User: The target is a Tyr recombinase domain-containing protein from Cyanobacteriota.

Target sequence: MSTNGQAKVLTHDEIARLFAAMGSPRDRALFGILLYGGLRVSEGISLRPGDIKGDVLVLPAKATKGKLATRQIDIHPRLAALLAAYDNGGAEYLFPGRHGRGRLARSSADWLLDQVLAYAGLDGLGISTHSFRRTALTNLSNAGVPLRVIQEISGHRSLASLQRYLEVSPEQKKKAIAALTY

Starting nanobody, numbered sequentially along the chain: QVQLVESGGGSVQAGGSLRLSCAASGSISSFYEMAWFRQAPGKGREGVAVITKSGTTFDAVKGRFTISQDNAKNTLYLQMNSLKPEDTAMYYCAAAKKNSGGLEEDDDGAADYWGQGTQVTVSS

The two are predicted to dock like this:
Amino acid sequence: MSTNGQAKVLTHDEIARLFAAMGSPRDRALFGILLYGGLRVSEGISLRPGDIKGDVLVLPAKATKGKLATRQIDIHPRLAALLAAYDNGGAEYLFPGRHGRGRLARSSADWLLDQVLAYAGLDGLGISTHSFRRTALTNLSNAGVPLRVIQEISGHRSLASLQRYLEVSPEQKKKAIAALTY
Amino acid sequence: QVQLVESGGGSVQAGGSLRLSCAASGSISSFYEMAWFRQAPGKGREGVAVITKSGTTFDAVKGRFTISQDNAKNTLYLQMNSLKPEDTAMYYCAAAKKNSGGLEEDDDGAADYWGQGTQVTVSS
């Protein structure tokens, strides 16, 4: 039942059941951003409405002295629909805290998921708020996306930190050789 | 409240080894994740190794660093081998009380406790 590591990778069925169990557009938008953007939970709860620029989500890179490169993630059509259904009420943060003040706390995001898991009958399976990011990155790797591209989406500073996504299936190798056309 | 204090940093030539320690003021066996993060000058902070409550470990440096813990001494360790100049950084100990998987996924916002850091300098 438990996966290798802390956060379980979600199956297609588990994703569908979780999103069906979410009771508000806010929850679907929050967890949708984590799933379709591959974001850390701390990044998701820190978003401001202005970080959504057209069809691109713009995030600051982890700090570097004197110069920061921004990390840009195209907004998946499914995520765009979730965001369109959510009105943050003009608050400073995309996901505001109590009474529209500040941002949603990390513990509140964890609590929200715990409620959704209990309702969906998915509690006790090792699913946590970081399961969405892990699922996104695993699915990109399984789809054959180059790790350098995955690194730019995920914001990891080194490829070594993505090493758990390095396994290659026989089918992927066969497909890769077939791409050698002259 | 738990305090984390790192030690063992210093200067070393490339190819050398260092062992970092992180002493906790209370029990570490209740944390779901403990980790080492590092921050190089002008760079963002990044996770380098994580150990979970079940004893599962992950590292980002392809087996050169080994994380371990001694629950009886309430101490987390990082054995760093085959050090390279790019390993030069301030190294921080971190701990998380909730099983979110955040430290494993390089989310330093998931840490509830941080040490003050210990400097590691690797010269070529």
């Amino acid at each position: 039942m438990s996966t290798n590591g802390q956060a379980k990778v979600l199956t297609h069925d588990e994703i569908a059941r979780l999103f069906a169990a979410m009771g508000s557009p806010r929850d679907r938008a929050l967890f949708g951003i984590l799933l379709y953007g591959g974001l850390r939970v701390s990044e998701g709860i820190s978003l401001r409405p202005g970080d959504i620029k057209g069809d691109v989500l713009v995030l600051p890179a982890k700090a570097t002295k004197g110069k920061l490169a921004t990390r840009q993630i195209d907004i998946h059509p499914r995520l765009a629909a979730l965001l369109a259904a959510y009105d943050n009420g003009g608050a400073e943060y995309l996901f505001p805290g109590r009474h529209g003040r500040g941002r949603l706390a990390r513990s509140s995001a964890d609590w929200l998921l715990d409620q959704v898991l209990a309702y969906a009958g998915l509690d006790g399976l090792g699913i946590s708020t970081h399961s969405f990011r892990r699922t996104a990155l695993t699915n990109l790797s399984n789809a054959g996306v180059p790790l350098r591209v995955i690194q730019e989406i995920s914001g990891h500073r080194s490829l070594a930190s993505l090493q758990r996504y390095l396994e290659v299936s026989p089918e992927q190798k066969k497909k890769a050789i077939a791409a050698l056309t002259y | 409240q738990v305090q984390l204090v790192e030690s063992g940093g210093g200067s070393v030539q490339a190819g050398g080894s260092l062992r970092l320690s992180c002493a906790a003021s209370g029990s570490i066996s209740s944390f779901y994740e403990m980790a080492w993060f590092r921050q190089a000058p002008g760079k963002g902070r990044e996770g380098v190794a994580v150990i979970t409550k079940s004893g599962t470990t992950f590292d980002a440096v392809k087996g050169r660093f080994t994380i371990s813990q001694d629950n009886a001494k309430n101490t987390l360790y990082l054995q760093m081998n085959s050090l390279k100049p790019e390993d030069t950084a301030m190294y921080y100990c971190a701990a998380a009380k909730k099983n979110s998987g955040g430290l494993e996924e390089d989310d330093d916002g998931a840490a509830d406790y941080w040490g003050q850091g210990t400097q590691v300098t690797v010269s070529s």

Expert: Every structure and binding effect described here comes from computation, not from measurement.

User: Is the S100T variant going to bind the target worse?

Expert: No, it is predicted to bind better, and it becomes the parent. In CDR3, threonine keeps serine's backbone hydrogen bond to target S128. In the framework, binder K43 now packs against target R157, while binder G44 loses its hydrogen bond to that arginine. Threonine's branched side chain may steady the loop, but the contacts offer no clear explanation.

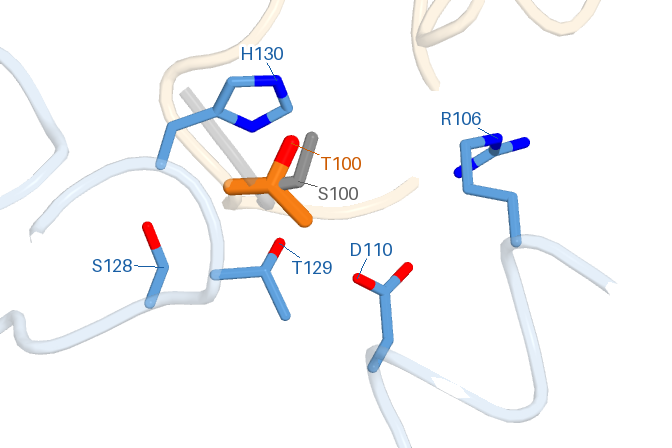
S100T near target S128 and H130, with the old side chain gray, the new one orange and target residues blue. Throughout, dashed lines are the polar contacts of just the one model drawn; the discussion ignores those that don't recur across predictions.

User: What's the effect of G109N on binding?

Expert: Negative, and strongly so in the prediction. The parent's CDR3 glycine hydrogen-bonds through its backbone to target R106. With asparagine, no reliable binding arrangement emerges. A neutral amide may bring bulk without offering that arginine enough in return.

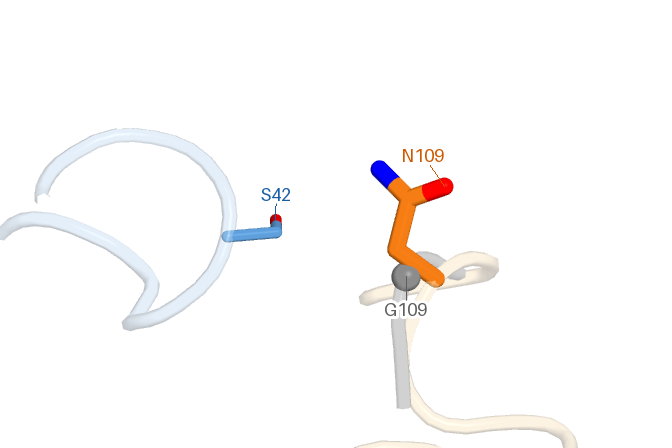
G109N beside target S42.

User: Summarise the binding consequence of D106G.

Expert: Greatly reduced predicted binding. This CDR3 aspartate forms a salt bridge and a backbone hydrogen bond with target R40, and rests against target H156. Glycine removes the charge and may loosen the loop, which could be why the variant cannot be placed with confidence.

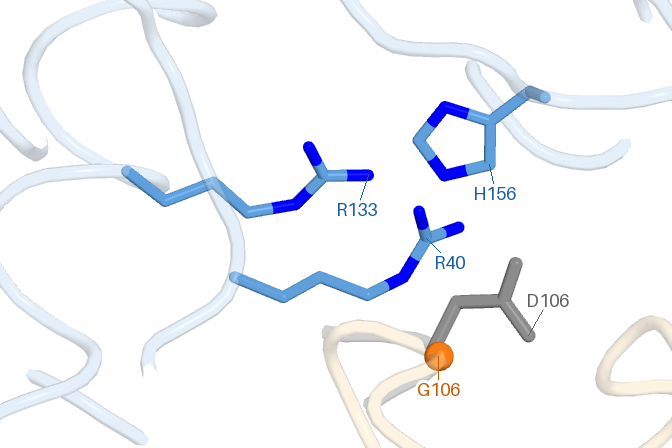
D106G with target R40, R133 and H156.

User: True or false: D106E strengthens binding.

Expert: False; predicted binding is essentially unchanged, so the parent stays. Glutamate preserves the contacts with target R40 and H156 and adds a hydrogen bond to target S161. Binder E105 gains a backbone hydrogen bond to target R40 and trades its backbone bond to target R133 for a salt bridge. The site seems to accept either acid.

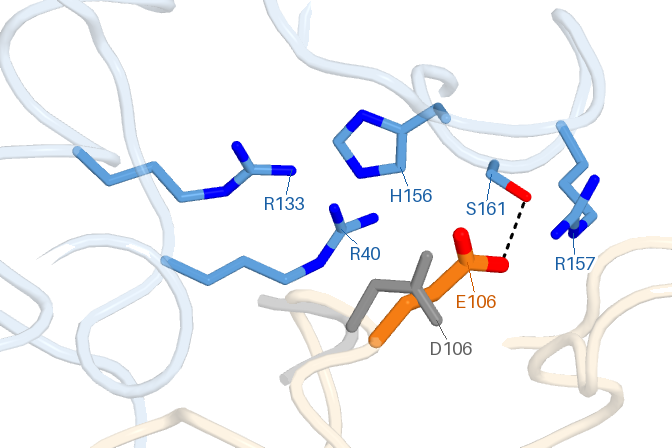
D106E among target R40, H156 and S161.

User: What verdict would you give G109D?

Expert: Neutral; modelled binding is flat, and the substitution is not kept. Aspartate retains the backbone hydrogen bond to target R106, adds a salt bridge with it and lies against target S42. Elsewhere, binder Y32 and F58 pick up contacts with target N4 and Q6, while binder E104 stops packing against target R164. Since the similarly sized asparagine fares so poorly, the charge may offset a cost of replacing glycine.

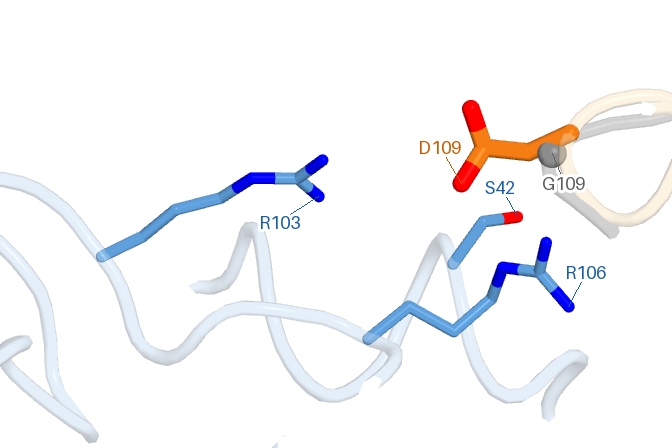
G109D with target S42, R103 and R106.

User: Would you expect G102L to destabilise the complex?

Expert: Yes, the complex is predicted to be severely destabilised. This CDR3 glycine only grazes target H130, yet the leucine variant has no dependable fit. The loop may need glycine's small size or its unusual backbone freedom.

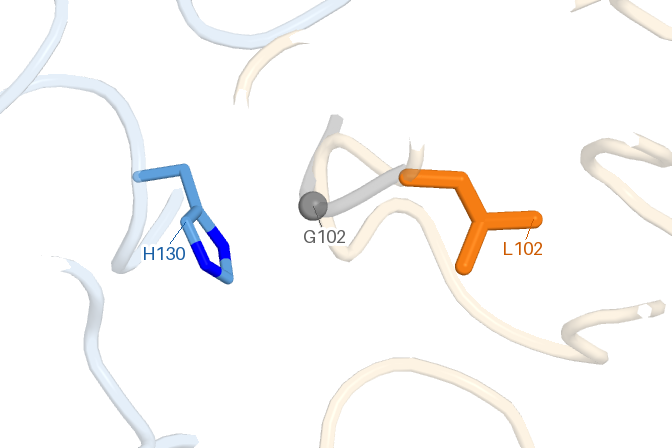
G102L near target H130, with the variant laid onto the parent's pose.

User: Is the D106N variant going to bind worse?

Expert: Yes, far worse by prediction, with no convincing complex. Asparagine is nearly aspartate's shape but cannot form the salt bridge to target R40. Given that glutamate is tolerated, negative charge looks like the requirement.

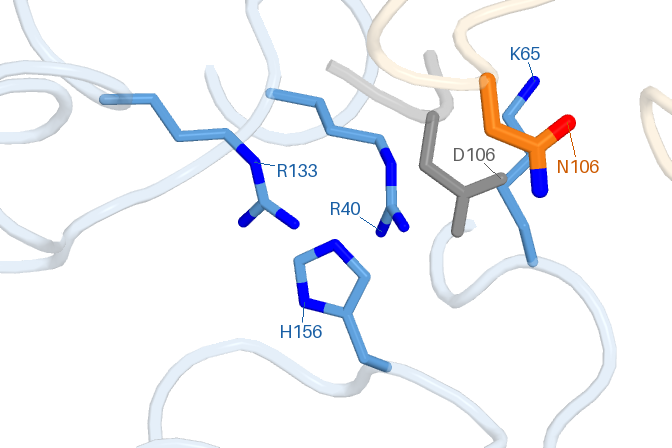
D106N with target R40, R133 and H156.

User: What does D112Y do to binding?

Expert: Negative, with a large predicted loss. The parent's D112, late in CDR3, forms a salt bridge with target R106. Tyrosine puts a bulky neutral ring in place of that charge, and either change could explain why the binder's placement becomes uncertain.

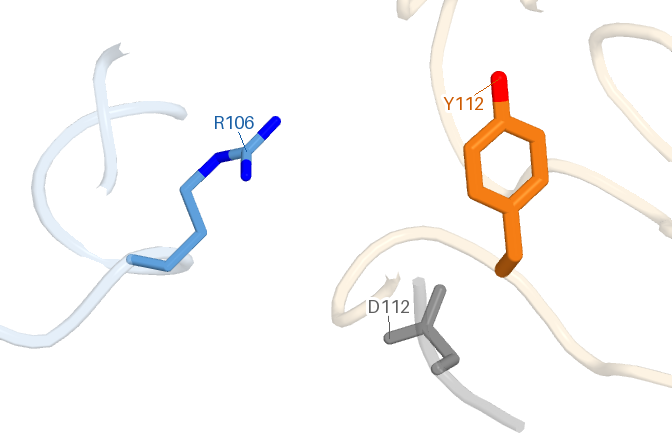
D112Y beside target R106.

User: Summarise the consequence of G102R.

Expert: Sharply reduced binding is predicted. In place of glycine's faint contact with target H130, arginine brings bulk and positive charge toward a basic surface, and no trustworthy complex results. Neutral leucine is also poorly tolerated, so losing glycine is the likelier common cause.

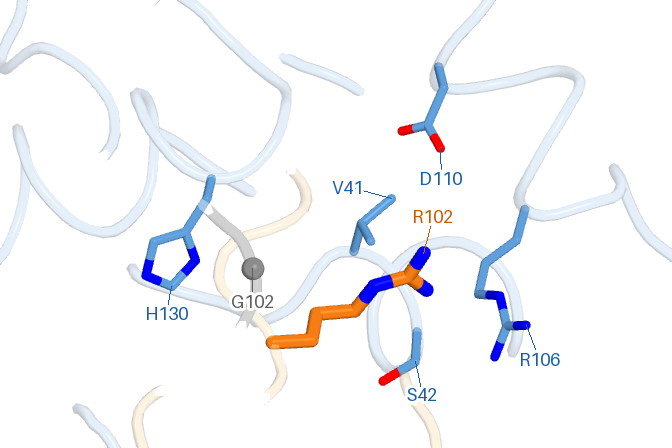
G102R near target R106, D110 and H130.

User: True or false: T56V together with E104Y strengthens binding.

Expert: True, predicted binding improves, and this design becomes the parent. In CDR2, T56 has no consistent target contact, whereas valine packs against target Q6. In CDR3, tyrosine gives up glutamate's salt bridges with target R134 and R164. It still packs and hydrogen-bonds with target Q6 and R164, the latter bond through the backbone. Binder F58 gains contact with target Q163, while binder E105 loses its links to target R133 and R164. Better packing may outweigh the lost charge pairs, but neither substitution can be credited alone.

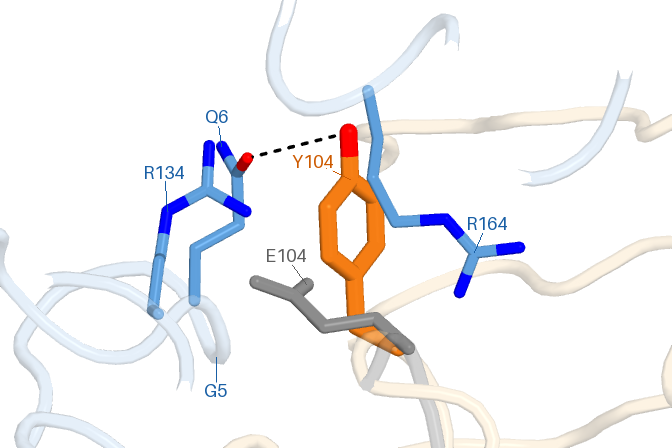
E104Y among target Q6, R134 and R164.

User: What verdict would you give T100D combined with Y104E?

Expert: Unfavourable; predicted binding drops steeply. D100 exchanges threonine's backbone hydrogen bond to target S128 for packing and a hydrogen bond with target H130, but it sits close to the like-charged target D110. E104 keeps tyrosine's contacts, and both it and binder E105 regain salt bridges with target R164. Meanwhile, binder T52 loses its hydrogen bond to target N4, and binder F58 comes away from target Q163 and R164. Repulsion at position 100 is a plausible cause, though the two substitutions cannot be separated.

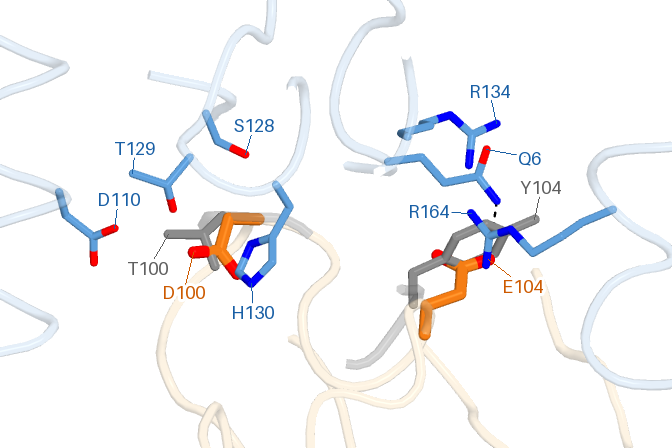
T100D and Y104E with target Q6, D110, S128, H130 and R164.

User: Would you expect K98T to destabilise the complex?

Expert: No, the complex is predicted to be stabilised, making this the new parent. The CDR3 lysine forms a salt bridge with target D110, while threonine merely brushes target R106. The contacts alone don't account for the gain. Perhaps removing a positive charge near that arginine is worth more than the bridge.

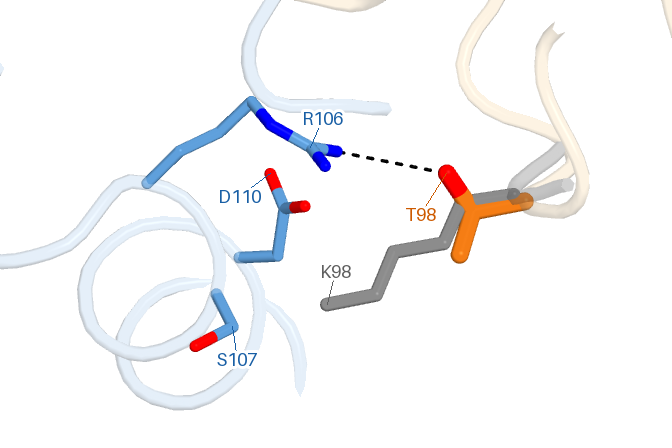
K98T near target R106, S107 and D110.

User: Is the Y104L variant going to bind worse?

Expert: Yes, it is expected to bind much worse, and its position on the target is unresolved. Tyrosine lies against target Q6 and R164 and hydrogen-bonds to both, as glutamate also can. Leucine has no polar side-chain group, which suggests that hydrophobic bulk is not enough here.

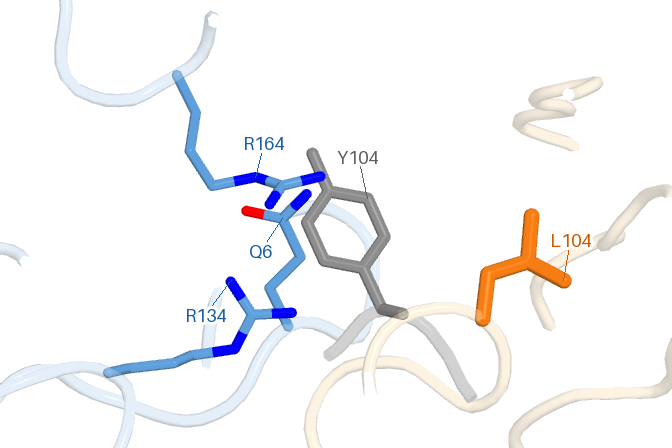
Y104L with target Q6, R134 and R164.

User: What's the effect of D107L?

Expert: Negative, heavily so in the model. This CDR3 aspartate nestles against target R40 and H130, hydrogen-bonding to the backbone of target V41 and S42 and to the S42 side chain. Leucine's side chain cannot accept those bonds, probably explaining why no credible complex forms.

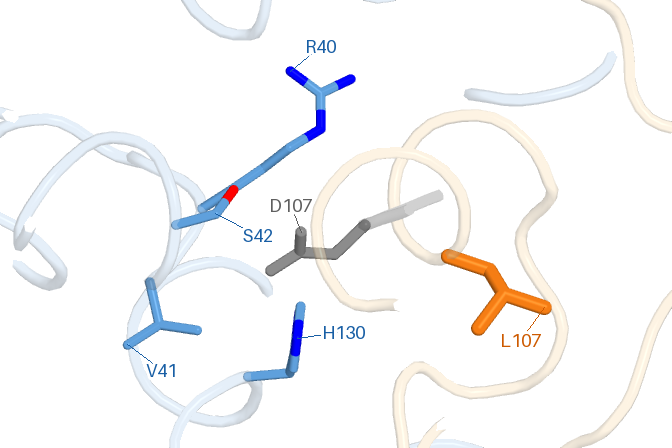
D107L among target R40, V41, S42 and H130.

User: Summarise the consequence of G102L on the current parent.

Expert: Greatly reduced predicted binding, as before. Glycine still makes only glancing contact with target H130, and leucine again leaves the binder without a reliable placement. The substitutions gained since then apparently do not relieve the need for glycine.

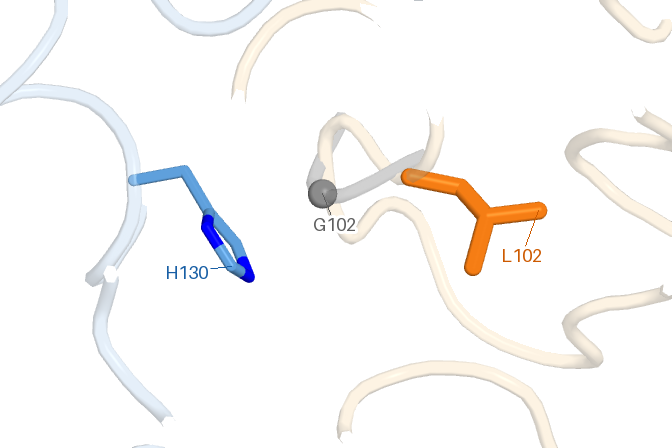
G102L near target H130, with the variant laid onto the current parent's pose.

User: True or false: D106S strengthens binding.

Expert: False; predicted binding gets far weaker, and no secure fit is found. Serine can hydrogen-bond, but it cannot replace aspartate's salt bridge with target R40 and offers less surface to target H156. Like glycine and asparagine, it points to the need for an acid.

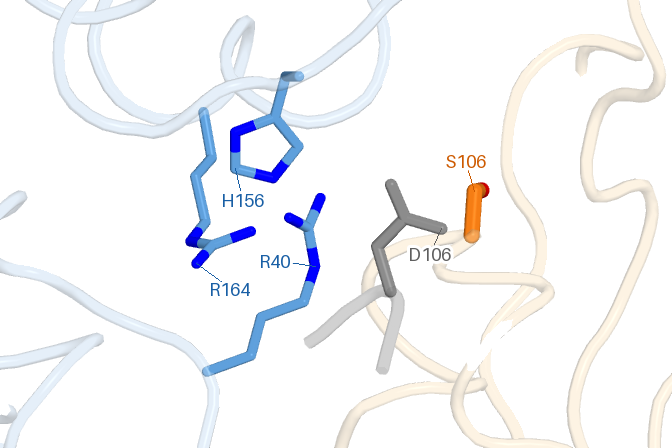
D106S with target R40, H156 and R164.

User: What verdict would you give N99I?

Expert: Unfavourable; computed binding falls a long way. The CDR3 asparagine rests against target M1, whereas the isoleucine variant yields no well-defined complex. That modest contact hardly explains the loss. A branched, nonpolar side chain may disturb the loop's shape.

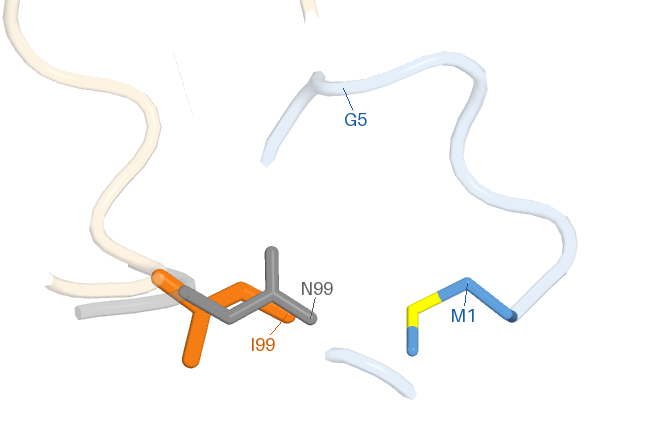
N99I near target M1 and G5.

User: Which design is best overall?

Expert: The one carrying T56V, K98T, S100T and E104Y. It is predicted to bind far better than the starting nanobody, with a confidently modelled interface.

Its sequence is: QVQLVESGGGSVQAGGSLRLSCAASGSISSFYEMAWFRQAPGKGREGVAVITKSGVTFDAVKGRFTISQDNAKNTLYLQMNSLKPEDTAMYYCAAAKTNTGGLYEDDDGAADYWGQGTQVTVSS

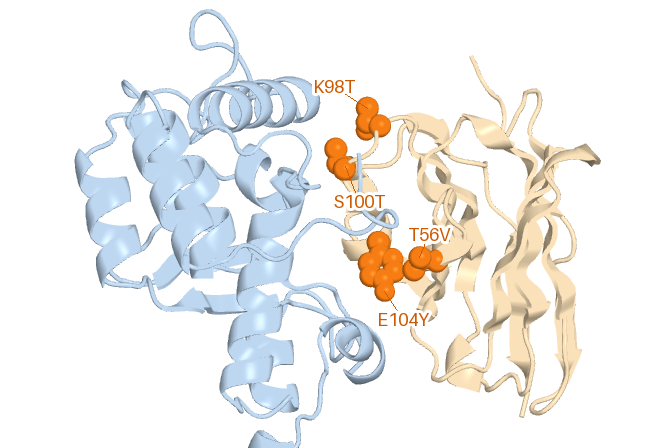
The final complex, with the target pale blue, the binder pale orange and side chains that differ from the start as orange spheres.

User: What does this target want from a binder?

Expert: The predictions favour an acidic CDR3 facing the target's arginines. Binder position 106 needs aspartate or glutamate for target R40. Binder D107 anchors the loop at target V41 and S42, and binder D112 pairs with target R106. Binder E105 pairs with target R134 and hydrogen-bonds to target Y165, though it is never varied.

At binder position 104, the predictions favour a side chain that can both pack and hydrogen-bond by target Q6 and R164, with tyrosine in the best design. Threonine suits binder positions 98 and 100. CDR2 adds support, with T52, S54 and V56 at target N4, and F58 against target S161, Q163 and R164.

The predictions argue against neutral replacements for binder D106, hydrophobic ones for D107, D112 or N99, and leucine at 104. They favour keeping binder G102, and glycine or aspartate over asparagine at 109. An acid at binder position 100, close to target D110, is suspect. An extra salt bridge does not by itself improve predicted binding, and a residue with almost no target contact can still be hard to replace.